Biochemist: The target is a bacterial DUF4143 domain-containing protein, possibly just one domain of it: MLVNILSSQSARQITYSTLSSQIQITIDTVRRWIHTLCNLHLGFLVRPWYKNVSRSLRKEPKWFLRDWSLIEDPGARAETFIACHLLKAVEGWTDLGLGEFHLGYLRDKEQKEVDFIVTQDGKPWFLVEAKSADTKISPALRYYQNQLKVPLAFQVVLDTDYVDASCFQSPGSPLIVPARTFLSQLL

The starting minibinder has 91 residues: GDDDEALDLRRRHGMLDFLSQLSRLPADEREAVMRAMRRLTPSERREFRRFSARQWRRLLRRFVSRYRASGRNPSRVVRIFREVLREVRRS

This is the structural model for those sequences.
């Protein structure tokens, strides 16, 4: 039951009390079952990032499936595909001993959202917005890069041809990059 | 201060550039670098993480050159990396 619900909710915020009511089990049981599903590598949680870590822990996480190919909605599938690659990258970089890397997302009370933020040792490092084909820079991506003073920001476009060029040459304004080019450079 | 913040931003940008360059190496050379990085001591890791972008690029270039000169000898990988790390730190 929970598995069926979560299989349809990749790239969405989840609320344990809502799931508890839908399935008619306790919130503690929902929490335990989600933890089990994460340990079995069915999916993972991405929390919102805030400067205040306590706030990050109290706010709704997003749920992502590990097997993005099962997702029917193209937008959710694209975001989940990027999430899986970014999660692998932050885990791999941490395993190499380069620091503590984590994946989060950005959202404020006015619903301005950036799909992903990657942090290094607790500090913003780069932002990622996933798009199918849109080559106009998202206003939220510019806004958050400026507000948080993030060194790099990428709008990653899935339906664009591969380009054999380094994505990481210049700091500054957000870059529009093909997904295949960007992801191939993360390791 | 502002100088510390600027240095930190440049270091973080340089780290992504280093990872990008590493990802574009031939698979055996990339794997050799990654194997050596996993074998660093905590002290060596702290030192490595404080390198500038220029130091990371120099380290990668020197390591690859010596690894190739060794006949791509897997048993020399960690030693070569440590020698290059120390040389680049001093320069």
């Amino acid at each position: 039951m929970l598995v069926n619900i979560l299989s349809s909710q990749s790239a969405r915020q989840i609320t344990y009390s809502t799931l508890s009511s839908q399935i008619q089990i306790t919130i503690d049981t929902v929490r335990r079952w989600i933890h089990t599903l994460c340990n079995l590598h069915l999916g993972f949680l991405v929390r919102p990032w805030y400067k205040n870590v306590s706030r990050s822990l109290r706010k709704e996480p997003k749920w992502f499936l590990r097997d993005w190919s099962l997702i029917e909605d193209p937008g959710a599938r694209a975001e989940t595909f990027i999430a899986c690659h970014l999660l692998k990258a932050v885990e791999g970089w941490t395993d190499l001993g380069l620091g503590e890397f984590h994946l989060g997302y950005l959202r404020d009370k006015e619903q301005k959202e950036v799909d992903f933020i990657v942090t290094q040792d607790g500090k913003p490092w780069f932002l990622v917005e996933a798009k199918s084909a849109d080559t106009k820079i998202s206003p939220a991506l510019r806004y958050y890069q400026n507000q948080l003073k993030v060194p790099l920001a990428f709008q990653v476009v899935l339906d664009t041809d591969y380009v054999d060029a380094s994505c990481f040459q210049s700091p500054g304004s957000p870059l529009i990059v093909p997904a295949r080019t960007f992801l191939s450079q993360l390791l | 201060g502002d100088d510390d913040e600027a240095l930190d931003l440049r270091r973080r940008h340089g780290m992504l550039d280093f990872l990008s360059q590493l990802s574009r190496l031939p698979a055996d050379e990339r794997e050799a670098v990654m194997r050596a990085m996993r074998r660093l001591t905590p002290s060596e890791r702290r030192e490595f993480r404080r390198f500038s972008a220029r130091q990371w690029r120099r380290l990668l270039r020197r390591f690859v050159s010596r690894y190739r000169a060794s006949g791509r000898n897997p048993s020399r990988v960690v030693r070569i990396f440590r020698e290059v790390l120390r040389e680049v730190r001093r320069s």

Where do they meet?

Structural biologist: The binder's first helix lies across target strand residues W125, F126 and L152 and reaches L187 at the C terminus. Its second and third helices meet the target around L96, G97 and L98. All structures and outcomes here are model predictions, untested by experiment.

Biochemist: The starting design is our template, the best so far. Binder L22 rests against target L187. Would you keep L22E or drop it?

Structural biologist: Drop it; predicted binding suffers badly, and no reliable complex emerges. A charged carboxylate is probably a poor partner for that leucine.

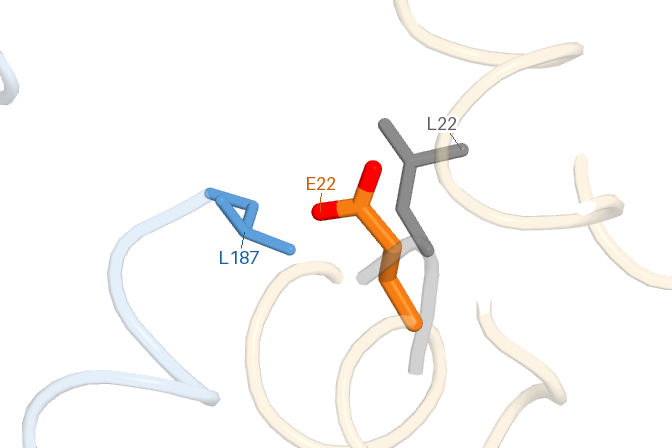
L22E beside target L187, with the old side chain gray, the new one orange and target residues blue. These views use one predicted model apiece and draw its polar contacts as dashes; the description keeps to bonds found in a majority of the models.

Biochemist: Binder L19 touches target W93 and L98. Is L19M likely to hurt the interaction?

Structural biologist: Yes, it is predicted to. Methionine also reaches target F101, W125 and L187, but binder R12 and H13 lose hydrogen bonds and M15 leaves W125. The longer side chain may nudge the helix out of place.

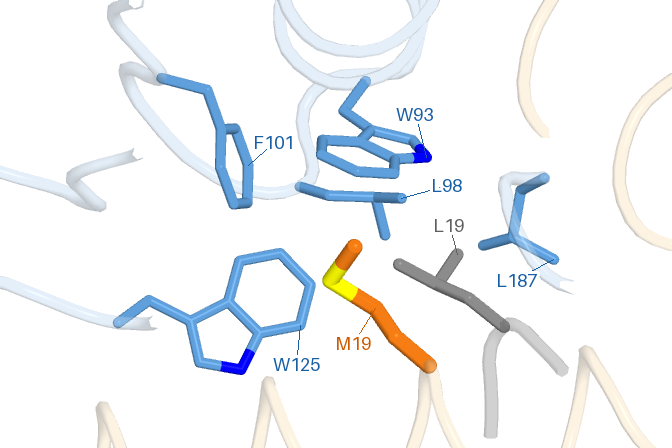
L19M among target W93, L98, F101, W125 and L187.

Biochemist: Binder L9, L22 and M34 touch target P151, L187 and L96 respectively, and R24 pairs with target D164. If I introduce L9A, L22K, R24I and M34E, does binding go down?

Structural biologist: Yes, predicted binding drops sharply, with no dependable pose. Charge at 22 is again a suspect, but the four substitutions can't be separated.

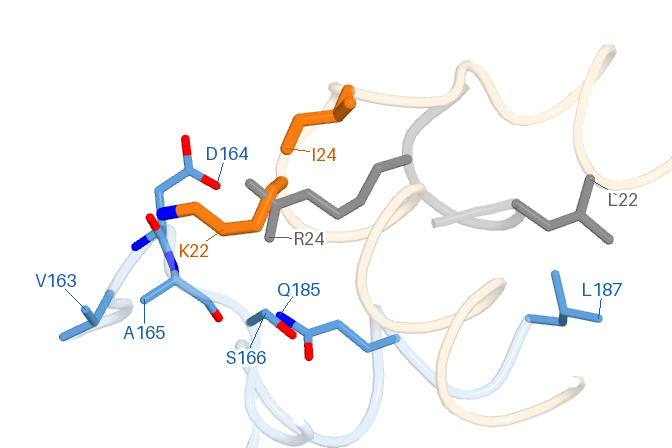
R24I and L22K laid onto the template's pose, near target D164, Q185 and L187.

Biochemist: Binder L16 sits against target W125, F126, L152 and F168, with L9 on P151 and L19 on W93 and L98. Suppose L9F, L16F and L19A were present. Would this be a poorer binder?

Structural biologist: Yes, a far poorer one in the model, which cannot place it confidently. Alanine may leave a hollow while the rings crowd their surroundings, though no single cause is isolated.

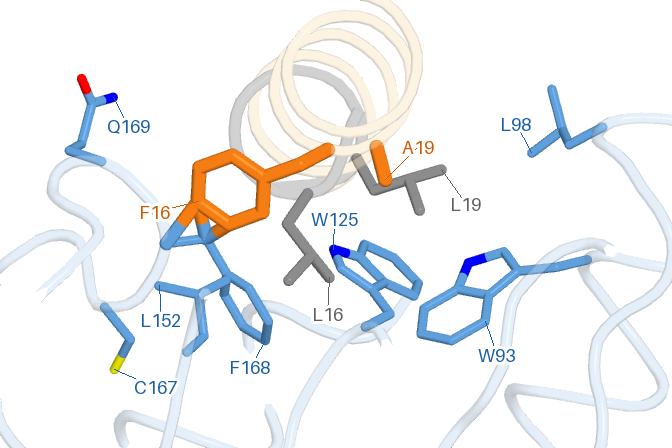
L16F and L19A near target W93, L98, W125, L152 and F168.

Biochemist: Binder E5 grazes target K149, R12 hydrogen-bonds to P124 and W125, H13 to F168, and R38 pairs with D95. Is complex formation favoured or disfavoured by E5I, R12P, H13N and R38A together?

Structural biologist: Strongly disfavoured, by prediction; no convincing arrangement appears. Proline could distort the first helix, and several polar contacts are at risk at once.

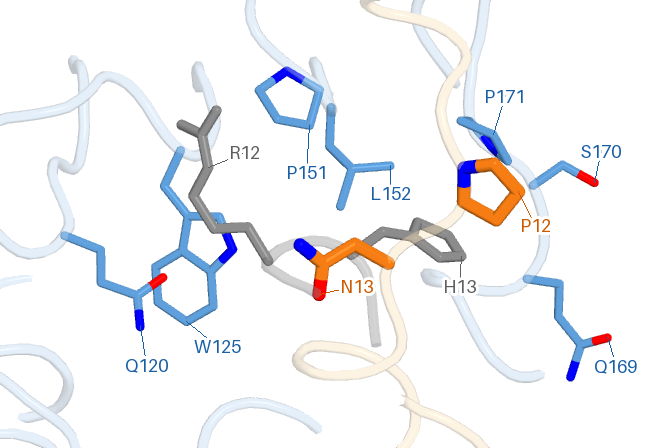
H13N and R12P laid onto the template's pose, near target W125, P151, L152 and P171.

Biochemist: Binder F48, in the third helix, leans on target L98. Is F48K likely to strengthen binding?

Structural biologist: No, the model has it weakening. Lysine hydrogen-bonds to the backbone of target L96 and G97, and binder W56 moves onto L98, but R12 and H13 lose contacts. The new bonds apparently don't replace the ring's packing.

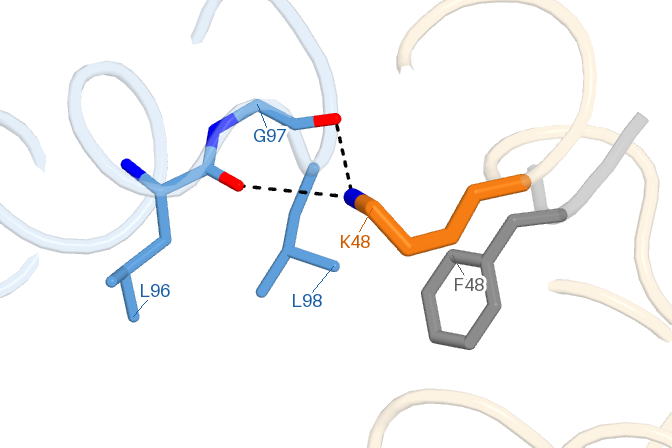
F48K beside target L96, G97 and L98.

Biochemist: Neighbouring binder R49 also touches target L98. Keep R49W or drop it?

Structural biologist: Drop it; predicted binding is far worse, and the pose becomes uncertain. A rigid indole may not fit against this loop as a flexible side chain does.

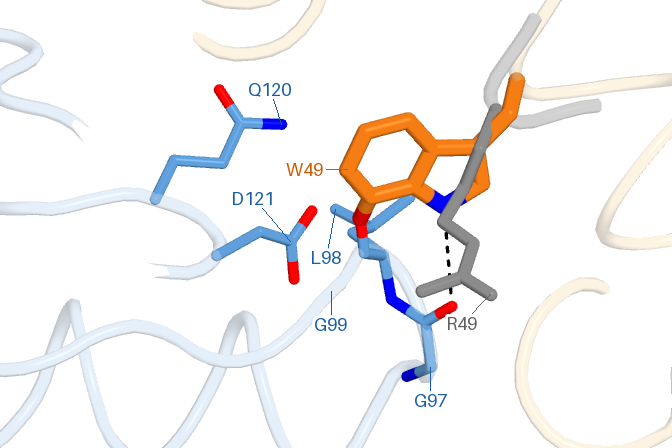
R49W near target G97, L98, G99 and D121.

Biochemist: Binder E5 only brushes target K149. Would E5Y hurt the interaction?

Structural biologist: No, the predicted interaction stays about the same. Tyrosine lies against K149 and hydrogen-bonds to its backbone, while binder D8 loses its salt bridge to target K123. Those may cancel, and the template stands.

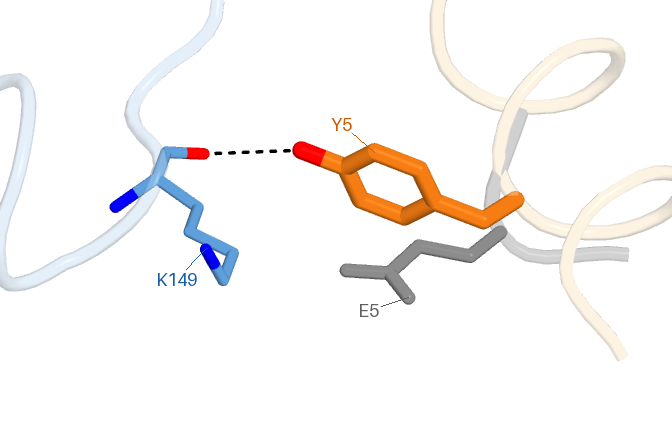
E5Y beside target K149.

Biochemist: Binder M15 contacts target L98 and W125. So if I introduce M15L, does binding go down?

Structural biologist: No, predicted binding goes up, and this becomes the template. Leucine keeps both partners and adds target F101, while binder S20, S23 and R24 gain contacts farther along. A less flexible hydrophobic side chain probably seats the helix better.

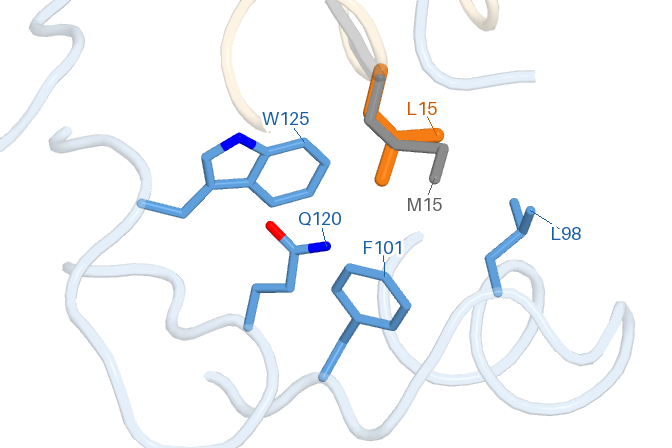
M15L among target L98, F101, Q120 and W125.

Biochemist: Suppose L16Y replaced the binder leucine touching target W125, F126, L152 and F168. A poorer binder?

Structural biologist: No, it is predicted to be about as good, so we keep leucine. Tyrosine trades F168 for F154 and hydrogen-bonds to target Q185, but binder S20 loses its own bond to Q185 and other contacts. It looks like an even exchange, and shows that a ring can fit here.

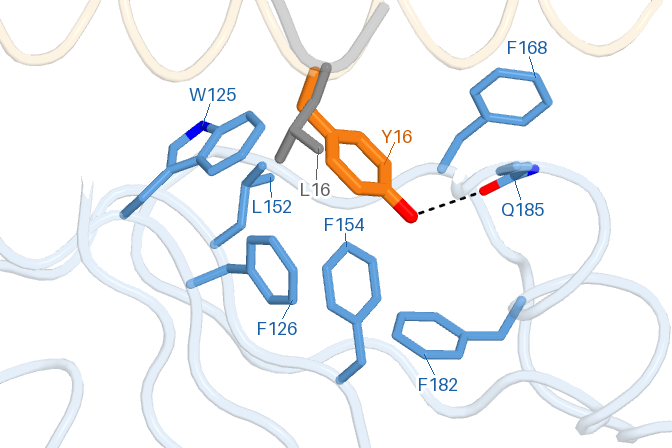
L16Y among target W125, F126, L152, F154 and Q185.

Biochemist: Binder L15 now nestles against target L98, F101 and W125. Is complex formation favoured by L15V?

Structural biologist: It is heavily disfavoured in the prediction. Valine hardly reaches those residues, and binder L16 loses target F126 and L152. Hydrophobicity alone seems insufficient: this position needs the reach of leucine or methionine.

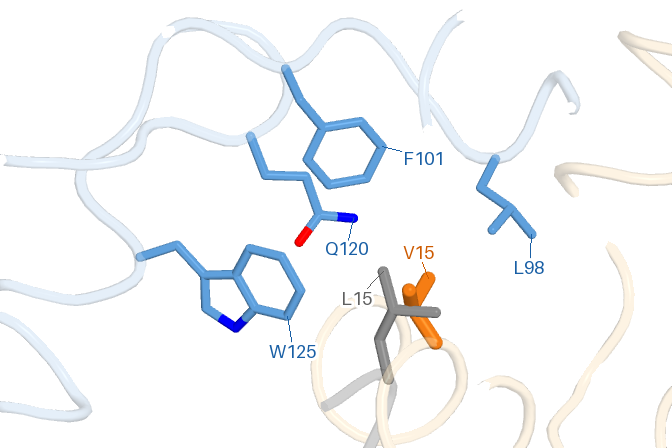
L15V near target L98, F101, Q120 and W125.

Biochemist: In this template, binder E5 has no steady partner, H13 touches target L152, L16 fills the patch around F126, and R45 meets G97. Are E5D, H13Q, L16N and R45L likely to strengthen binding?

Structural biologist: No, they are predicted to weaken it greatly, leaving no trustworthy pose. A small polar asparagine in that hydrophobic patch is a plausible cause, though the others may contribute.

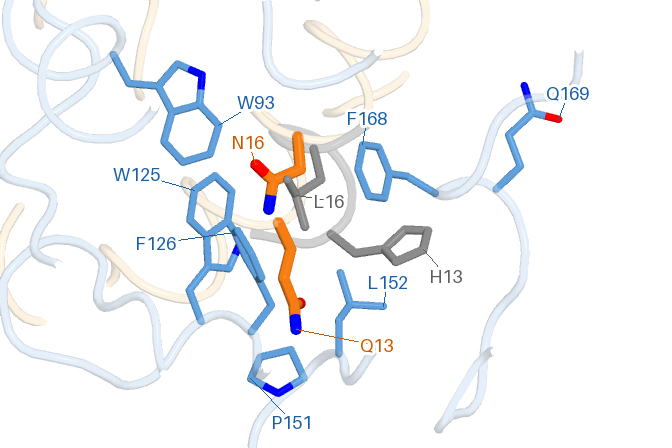
L16N and H13Q laid onto the template's pose, near target W125, F126, L152 and F168.

Biochemist: Take binder H13 alone, on target L152. Would you keep H13I?

Structural biologist: Keep it; predicted binding improves, making it the template. Isoleucine touches target L152 and P171, although binder S23 loses a hydrogen bond. That nonpolar surface probably suits an aliphatic side chain better than histidine.

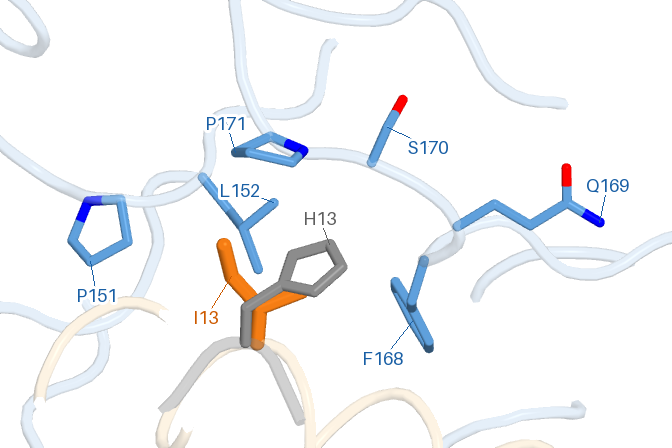
H13I near target P151, L152, F168 and P171.

Biochemist: Binder L19 touches target W93, L22 touches L187, R24 pairs with D164, and R38 rests on L96. Are L19V, L22I, R24Y and R38Q likely to hurt?

Structural biologist: Yes, the model says they do. V19 adds target L186 and L187, I22 and Q38 keep their partners, and Y24 swaps the salt bridge for a hydrogen bond to Q185. Binder L15 and R49 lose contacts with target L98, which may matter, but no one substitution can be blamed.

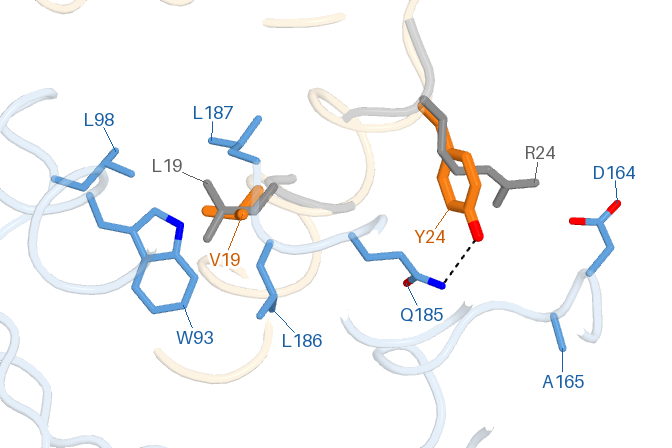
L19V and R24Y near target W93, D164, Q185, L186 and L187.

Biochemist: Binder D8 skims target K123, S20 hydrogen-bonds to Q185, L16 occupies its hydrophobic patch, and R45 touches G97. If I introduce D8P, L16K, S20A and R45W, does binding go down?

Structural biologist: Yes, steeply in the prediction, with no credible complex. Burying a lysine or putting proline in the helix could each be costly.

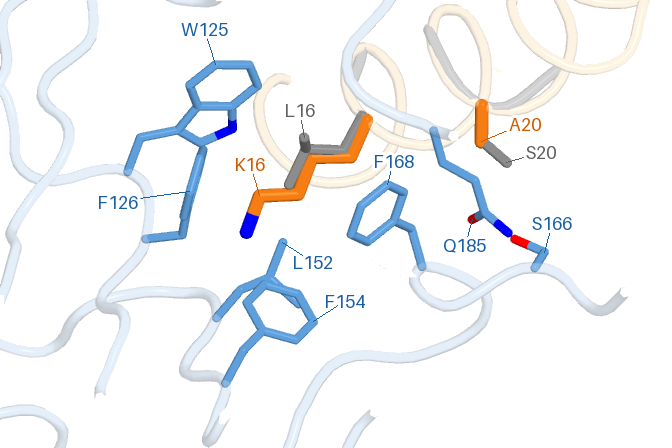
L16K and S20A laid onto the template's pose, near target W125, F126, F168 and Q185.

Biochemist: Suppose L16Y, L22M, R24Q and M34K came together. Binder L16 touches target W125, F126, L152 and F168, L22 touches L187, R24 pairs with D164, and M34 contacts L96 and L187. A poorer binder?

Structural biologist: No, a better one by prediction, and all four enter the template. Y16 again reaches target F154 and Q185, Q24 hydrogen-bonds to S184, and M22 and K34 retain their positions' partners. L16Y alone was neutral earlier, so the gain probably depends on the other changes.

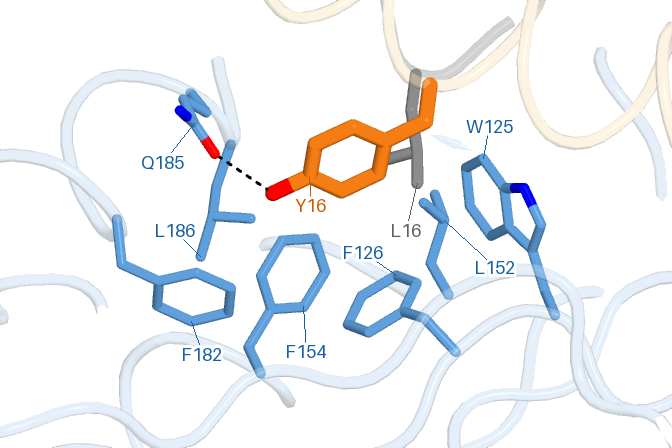
L16Y among target W125, F126, L152, F154 and Q185.

Biochemist: Binder Q24 bonds to target S184, K34 lies along L96 and L187, and F48 covers L98. Do Q24H, K34I and F48G favour or disfavour the complex?

Structural biologist: They are predicted to disfavour it severely, and no pose is well supported. Glycine removes the ring and may loosen the third helix. That fits the F48K result, without clearing the other two substitutions.

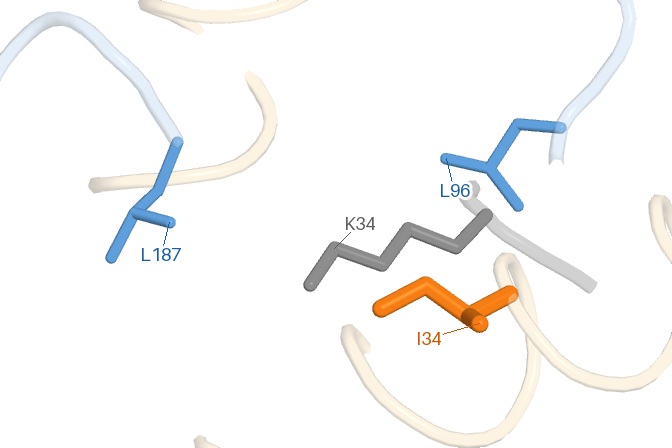
K34I beside target L96 and L187.

Biochemist: Binder L19 touches target W93 and W125, M37 touches L96 and L98, and R49 contacts L98 and pairs with D121. Are L19I, M37L and R49Q likely to strengthen binding?

Structural biologist: Yes, predicted binding improves, and all three are carried forward. I19 adds target L98, L186 and L187, L37 keeps only L98, and Q49 stays on L98 while bonding to the G97 backbone. Binder E5 gains a salt bridge to target K149, and Y16 loses Q185. Snugger packing at 19 may help, but the credit belongs to the set.

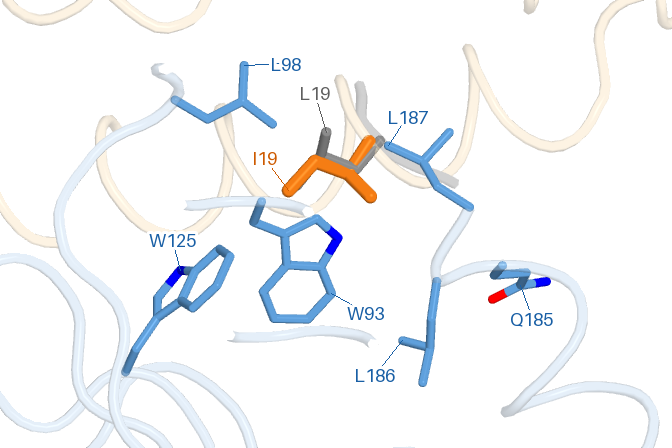
L19I among target W93, L98, W125, L186 and L187.

Biochemist: Which design comes out best overall?

Structural biologist: That variant, with a confidently modelled interface and far better predicted binding than the start. It carries H13I, M15L, L16Y, L19I, L22M, R24Q, M34K, M37L and R49Q: GDDDEALDLRRRIGLYDFISQMSQLPADEREAVKRALRRLTPSERREFQRFSARQWRRLLRRFVSRYRASGRNPSRVVRIFREVLREVRRS

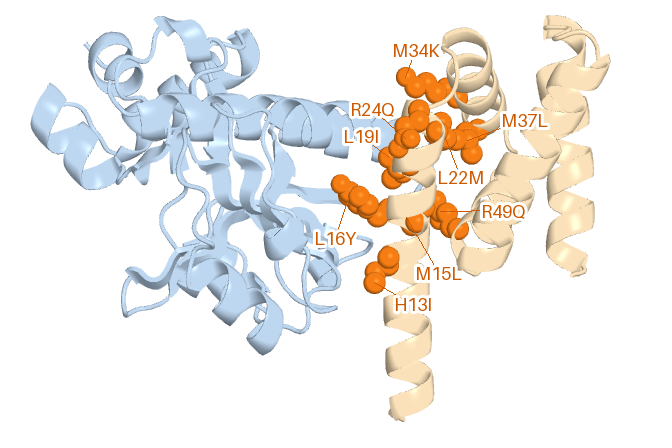
The final complex, with the target pale blue, the binder pale orange and side chains that differ from the start as orange spheres.

Biochemist: So what does this target want from a binder?

Structural biologist: The predictions favour a well-fitted hydrophobic face on the first helix. The clearest single gains are binder L15, against target F101 and W125, and I13, against L152. Position 16 takes leucine or tyrosine beside target F126, 19 takes leucine or isoleucine against W93, and 22 takes leucine or methionine against L187.

Binder L37, F48 and Q49 cover target L98, with a ring favoured at 48 and a flexible polar side chain at 49. Binder R12 hydrogen-bonds to target P124 and W125, and E5 and D8 pair with K149 and K123, though those edge salt bridges come and go.

The predictions argue against valine at 15, methionine at 19, glutamate at 22, lysine at 48 and tryptophan at 49. Prolines in the first helix and asparagine or lysine at 16 also look risky, although they appear only in combinations. Extra contacts at one position are no guarantee of a gain when its neighbours lose theirs.